Side-chain changes in a nanobody against a tetratricopeptide repeat protein

The target was a tetratricopeptide repeat-domain-containing protein from Aspergillaceae.

Target sequence: MNSTLQCSTQGGPAISIFELLCQNRSKLMSGPNHVSSIDSIIELGNWYADRGKLAEAEVLYQHALQGYRGALGQYAVSSLETLDSLGIIYSAANKPDEARRMLFSALEGKLKVFGAEHRSTLMTAHNIGKFYADQGENR

Starting nanobody, numbered sequentially along the chain: QVQLVESGGGLVQAGDSLRLSCAASGRTDDIEYMGWFRQAPGKERERVASITVPSGITDYADSVKGRFTISRDNAKRTLYLQMNTLKPEDTAVYYCAAEGYRSRIYWGQGTQVTVSS

A model of the two together, with the target as the first chain:
């Protein structure tokens, strides 16, 4: 068995994220409170994002997205909002291909779930416009 | 607050049909996504079927496609799951769930479905 498959601690703030995921692994993999555990991961991701820790937020949001899609489905409100959050983080981290994929996936899903005039859909459309405006400034 | 109450579960034979109902009450105006989920003994809760409330888009787990149909009666605020051609593998506690804009997910208490061979 490869030792890199075992949960272990590592230094710095990244160790906090990895350690949290390891400590919550059974909650994420089984149990009736699986969605509650994913909500906690989102809250930690938001905390990192607010402090400019984009790499940490990305890891947490990616795990949350996988969890929400698996537990609730691709059209769940939580899944779609996490796509939007990832798109914003990828844009801020200068990862334009990833940002585009996330933001347009969020828009497509929100159009289906909420419709074109809903605040959440309009916010994602605005985020897409902001993303392209920022790219135009950097030509 | 949203309250969800499931009904219609029971003991049936393989090949039988059942219809589950989930009545939603409380502050239901913000509900935008609903679904049926199930948990068999020793397994994780899994999505069975979901429906988007404004648009009515349905999605199904592969294991139930063609046999189960999710639908919603907007006037009664009731979610349904029509389960046809039931198999012993469908035995589980079935949960109704609802999710709204910027809300947490709400769960019902569940209804047992048991399919004997």

All structures and binding outcomes here were computed predictions, not measurements.

Step 1. Once S55D was made, the predicted interaction was badly undermined, and the starting design remained the running best. Ser55 in CDR2 had hydrogen-bonded to the backbone of target Lys112. Aspartate replaced that hydroxyl with a negative charge, which this design may have been unable to accommodate, but the variant could not be placed reliably.

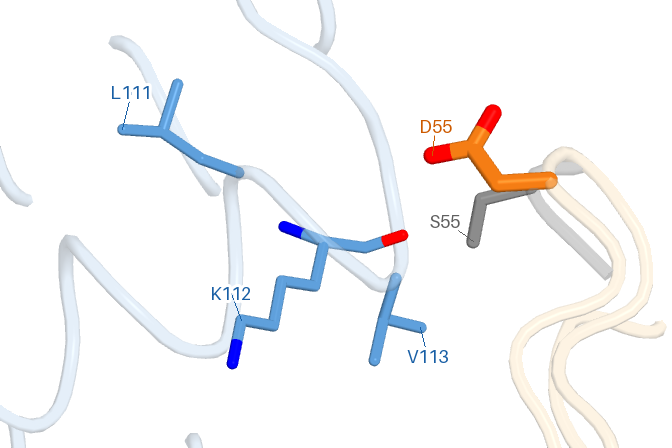
S55D overlaid on the earlier pose near target Leu111, Lys112 and Val113, with the old side chain gray, the new one orange and target residues blue. In every panel, a dashed line is a polar contact in that particular model; a bond that most other predictions lack is treated as absent in the text.

Step 2. With T52Y installed, the nanobody was predicted to be a far inferior binder, and the change was dropped. Thr52 in CDR2 had rested against target Val113. The much larger tyrosine may not have fitted, though no dependable pose emerged to show this.

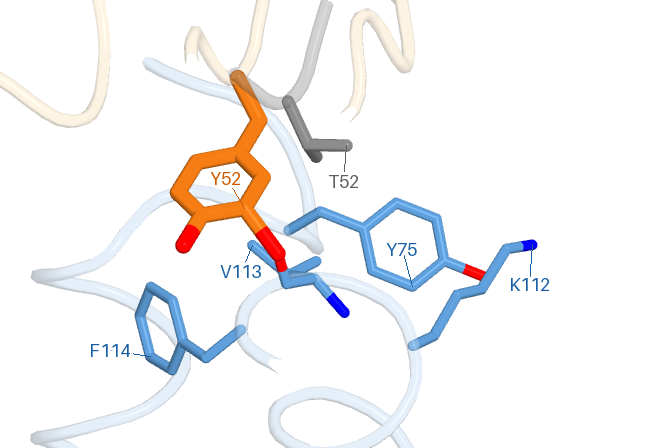
T52Y with target Tyr75, Lys112, Val113 and Phe114.

Step 3. E32A brought an increase in predicted binding and became the running best. Glu32 in CDR1 had touched target Phe114 and hydrogen-bonded to target His118, whereas alanine only grazed the surface. Binder Tyr101 meanwhile traded target Ser120 for Phe114. Removing a charge from beside a hydrophobic ring was perhaps worth more than the hydrogen bond.

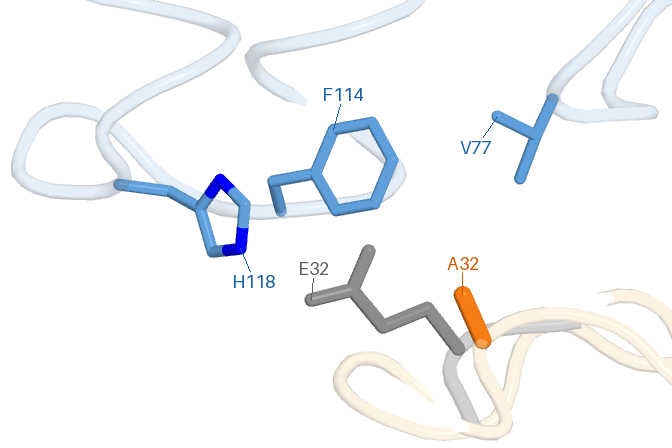
E32A with target Val77, Phe114 and His118.

Step 4. The expected effect of D30S, G100D and S103A was stronger binding, and all three were carried forward. In CDR3, Ala103 kept serine's contact with target Ser78 and added target Val77, a suitable partner for a methyl group. Binder position 100 still only brushed that valine, and position 30 in CDR1 made no lasting contact. No single change could be credited.

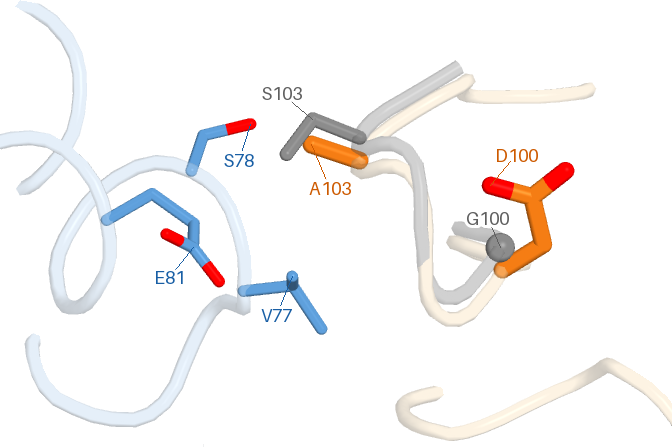
S103A and G100D with target Val77, Ser78 and Glu81.

Step 5. Once I57G was made, the modelled interaction was greatly weakened, so isoleucine stayed. Ile57 in CDR2 had lain against target Tyr75 and Lys112, and glycine, lacking a side chain, held neither. Framework Arg47 also lost target Leu72 and Gly73, and binder Tyr101 lost target Phe114, suggesting a wider shift in seating.

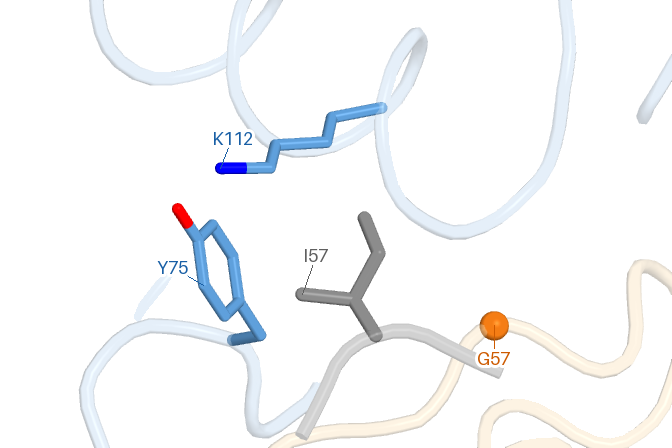
I57G with target Tyr75 and Lys112.

Step 6. With P54R installed, the nanobody was predicted to be a superior binder and became the running best. Pro54 in CDR2 had reached only target Val113, while arginine extended across Val113, Phe114 and Gly115. Binder Ser55 also settled against target Lys112. The longer side chain and a freer loop backbone may both have helped.

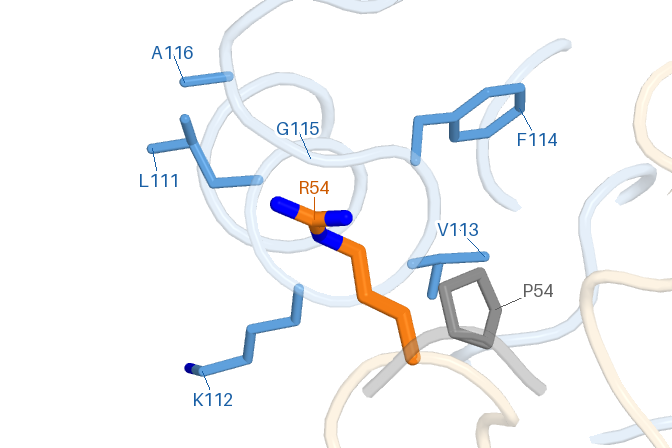
P54R with the target stretch from Leu111 to Ala116.

Step 7. Y33L, R54P and E99Q together brought a large decrease in predicted binding and were discarded. Leu33 in CDR1 lost tyrosine's packing and hydrogen bond with target Leu72, and binder Pro54 gave up target Phe114 and Gly115. Gln99 in CDR3 lost contact with target Ala76 and the hydrogen bond to the backbone of target Ser78. Any of these losses could have contributed.

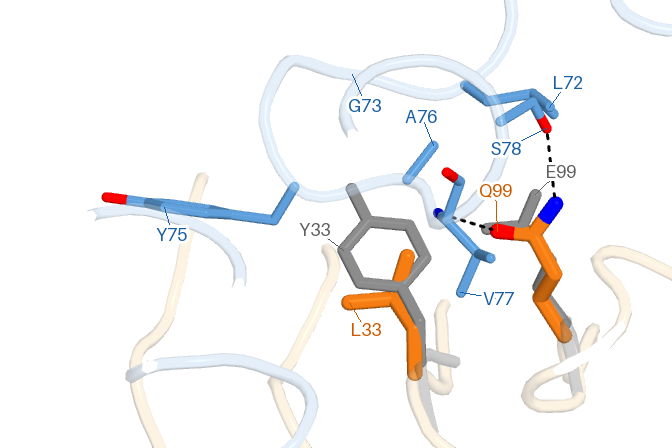
E99Q and Y33L with target Leu72, Tyr75, Ala76, Val77 and Ser78.

Step 8. The expected effect of I57T was much weaker binding, and it was not kept. Threonine still touched target Tyr75 and Lys112, though binder Ala103 lost target Ser78. The contacts hardly explained so large a drop. A smaller, polar side chain probably covered the aromatic ring and the lysine's carbon chain less well.

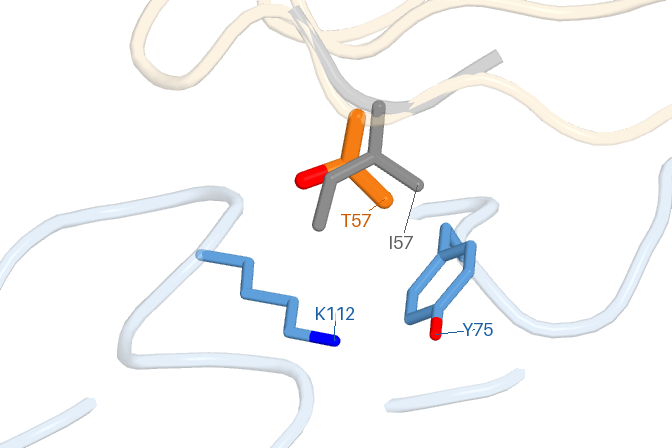
I57T with target Tyr75 and Lys112.

Step 9. Once S55G, E99Q and A103L were made, the predicted interaction was severely undermined, and the running best stood. Binder Gly55 lost serine's hold on target Lys112. Binder Gln99 kept glutamate's hydrogen bonds but lacked its charge and its contact with target Ala76, while the bulkier Leu103 exchanged target Ser78 for Glu81. Their effects could not be separated.

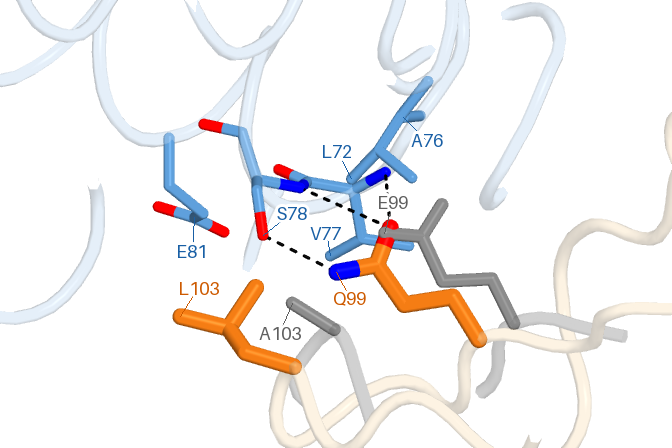
E99Q and A103L with target Ala76, Val77, Ser78 and Glu81.

Step 10. With Y33Q, R54S and D100E installed, the nanobody was modelled as a far poorer binder, and none was retained. Binder Gln33 and Ser54 hydrogen-bonded to the backbones of target Tyr75 and Val113, respectively, but lost the broad packing of tyrosine and arginine. Binder Glu100 stayed marginal to the interface. The new polar contacts apparently could not repay the lost surface coverage.

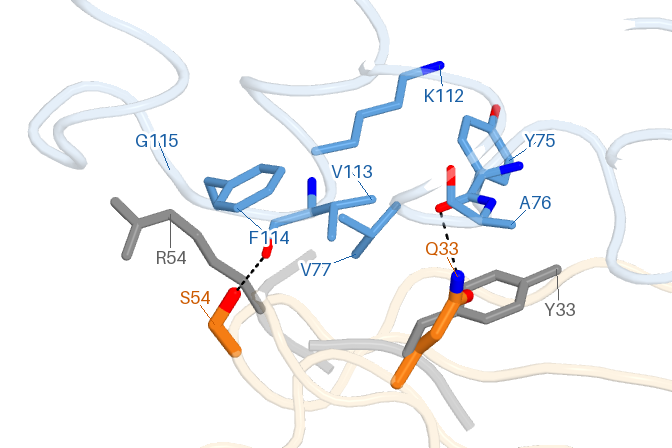
Y33Q and R54S with target Tyr75, Ala76, Val113, Phe114 and Gly115.

Step 11. Y33L alone brought a decrease in predicted binding and was rejected. Leucine preserved contact with target Tyr75 and Ala76 but neither touched target Leu72 nor bonded to its backbone, and binder Thr52 lost target Val113. Hydrophobic character alone seemed insufficient here.

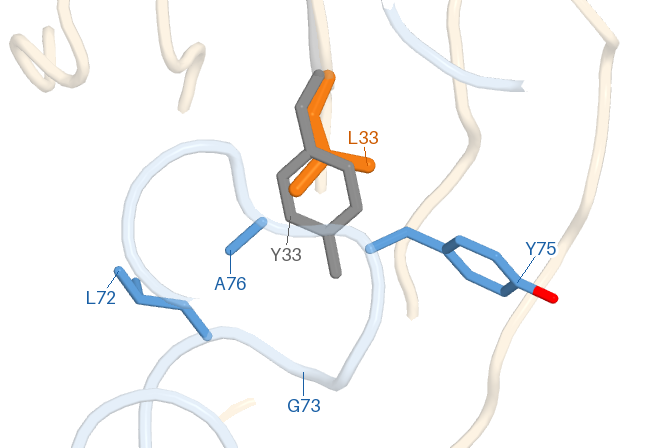
Y33L with target Leu72, Gly73, Tyr75 and Ala76.

Step 12. The expected effect of S55D, now made on the current running best, was neither stronger nor weaker binding, so serine stayed. Aspartate lost the hydrogen bond to the backbone of target Lys112 but still touched that residue. The contrast with step 1 suggested a dependence on the surrounding sequence. Binder Arg54 might have offset the charge, although it was not the only difference.

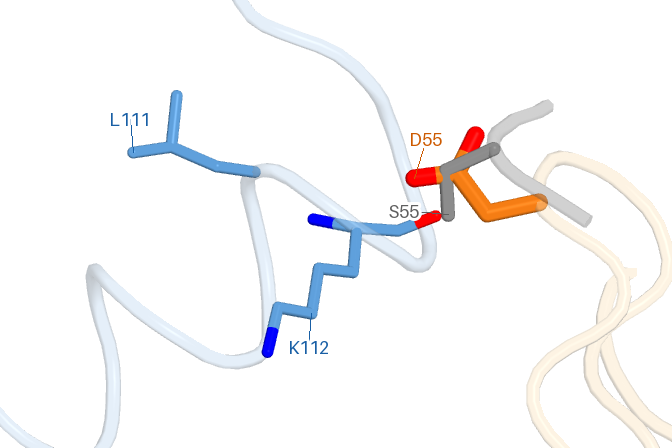
S55D with target Leu111 and Lys112.

Step 13. Once Y101S was made, the predicted interaction was roughly preserved, and the running best was unchanged. Tyr101 in CDR3 had contacted target Phe114 and His118, and serine kept only Phe114. Binder Ala32 gained contact with that ring, possibly compensating, although binder Thr52 and Ser55 lost some packing.

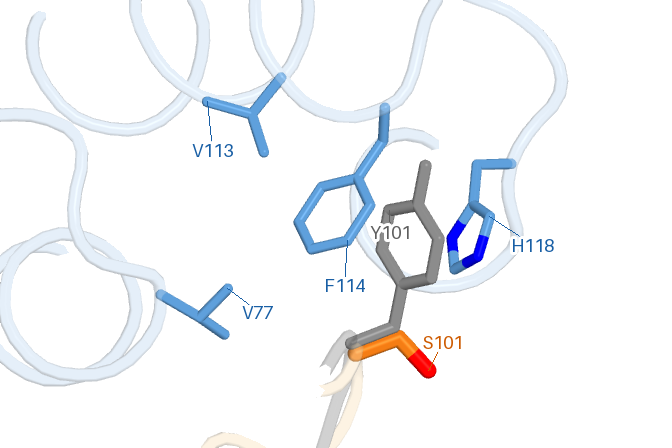
Y101S with target Val77, Val113, Phe114 and His118.

Step 14. With Y101I installed, the nanobody was predicted to be an inferior binder, and tyrosine was retained. Isoleucine kept target Phe114 and lost target His118, just as serine had, so the contacts did not explain why it fared worse.

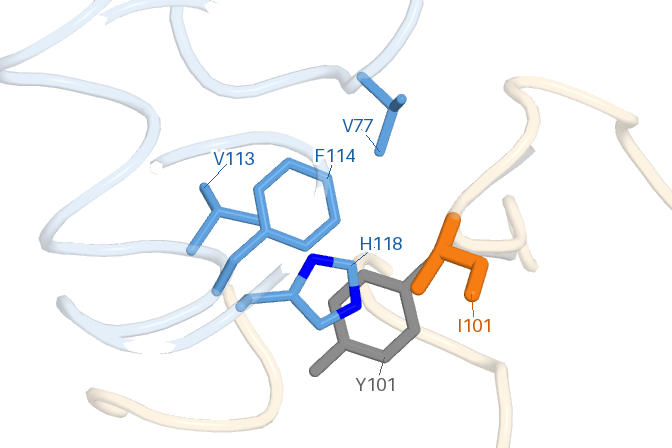
Y101I with target Val77, Val113, Phe114 and His118.

Step 15. E99W, Y101F and A103R brought a steep decrease in predicted binding and were dropped. Binder Glu99 had hydrogen-bonded to the backbones of target Val77 and Ser78 and to the serine's hydroxyl. Tryptophan could hardly have reproduced that arrangement, and arginine at binder position 103 may have crowded the same patch. Without a credible pose, the cause remained uncertain.

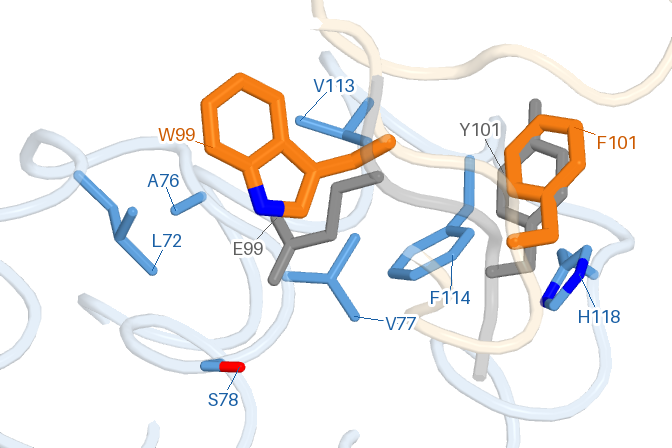
E99W and Y101F with target Ala76, Val77, Ser78, Phe114 and His118.

Step 16. The expected effect of R54Y, I57R and Y101F was far weaker binding, and the set was discarded. Each new side chain met the same target residues as its predecessor, so the contacts offered no explanation. Placing binder Arg57 beside the like charge of target Lys112 was a plausible cost, but it was not tested alone.

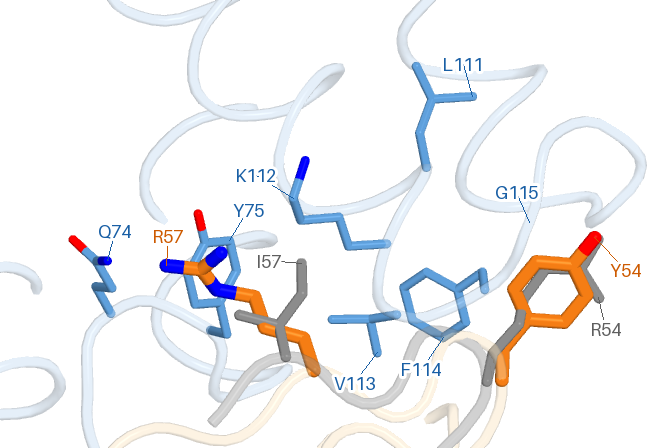
R54Y and I57R with target Tyr75, Lys112, Val113, Phe114 and Gly115.

Step 17. Once Y101T, A103V and I105L were made, the modelled interaction stayed about level with the running best, which was kept. In CDR3, Thr101 held target Phe114 and His118, Val103 added target Glu81, and Leu105 added target Val35 while keeping Leu72. Framework contacts also formed with target Pro32 and Asn33, yet the wider footprint gave no clear predicted gain.

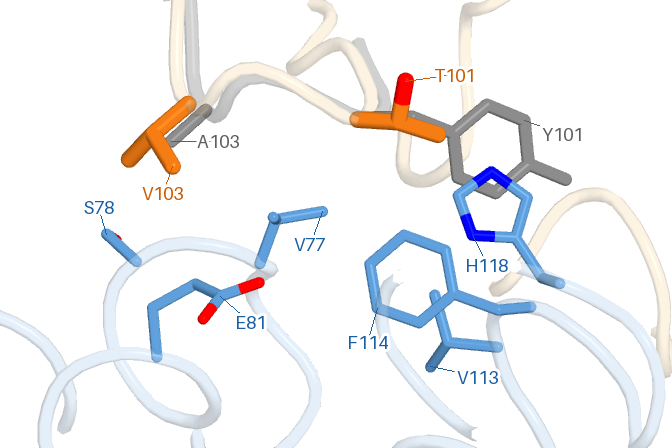
Y101T and A103V with target Val77, Ser78, Glu81, Phe114 and His118.

Step 18. With Y33F installed, the nanobody was predicted to be a poorer binder, and the change was rejected. Phenylalanine kept the contacts with target Leu72, Tyr75 and Ala76 but lacked the hydroxyl that had bonded to the Leu72 backbone. This pointed to that hydrogen bond as a contributor in its own right.

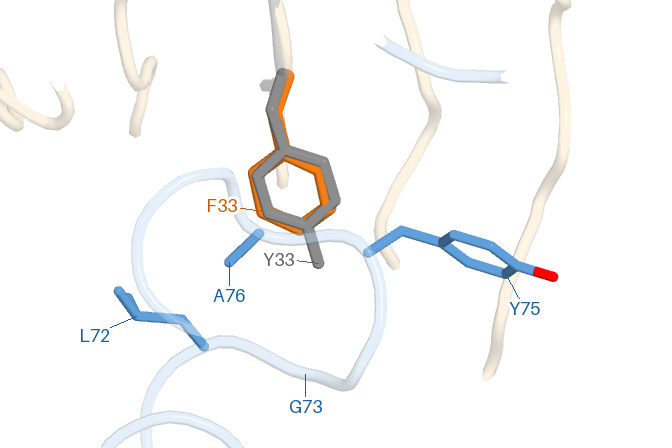
Y33F with target Leu72, Gly73, Tyr75 and Ala76.

The best design overall came from step 6 and carried D30S, E32A, P54R, G100D and S103A. It was predicted to bind far better than the start, with moderate confidence in the modelled interface.

Final sequence: QVQLVESGGGLVQAGDSLRLSCAASGRTDSIAYMGWFRQAPGKERERVASITVRSGITDYADSVKGRFTISRDNAKRTLYLQMNTLKPEDTAVYYCAAEDYRARIYWGQGTQVTVSS

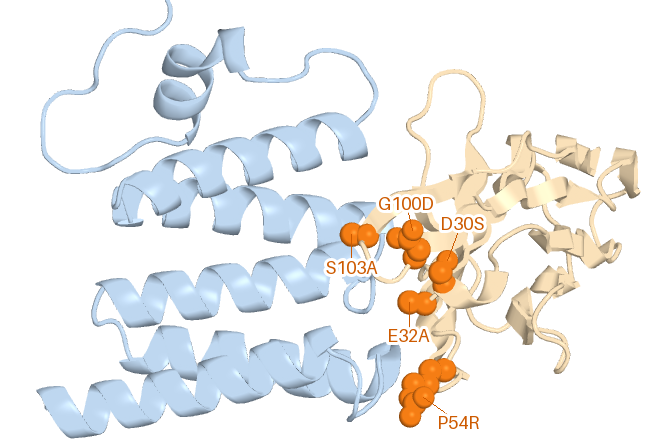
The final complex, with the target pale blue, the binder pale orange and side chains that differ from the start as orange spheres.

The predictions favored a binder that covered two target stretches, Leu72 to Ser78 and Lys112 to His118, with nonpolar packing and hydrogen bonds to exposed backbone. On the binder, the clearest preferences were tyrosine at 33, hydroxyl included, and hydrophobic isoleucine at 57, between target Tyr75 and Lys112. Alanine was favored over glutamate at binder position 32, and long arginine over proline at 54. Binder Glu99 appeared to anchor target Val77 and Ser78, though it was only ever replaced alongside other changes.

Elsewhere on the binder, the predictions allowed small alanine at 103, or valine in one combination, and tolerated serine at 101 better than isoleucine. They argued against a bulky ring at 52 and against shrinking 57, and they accepted aspartate at 55 only in the improved design.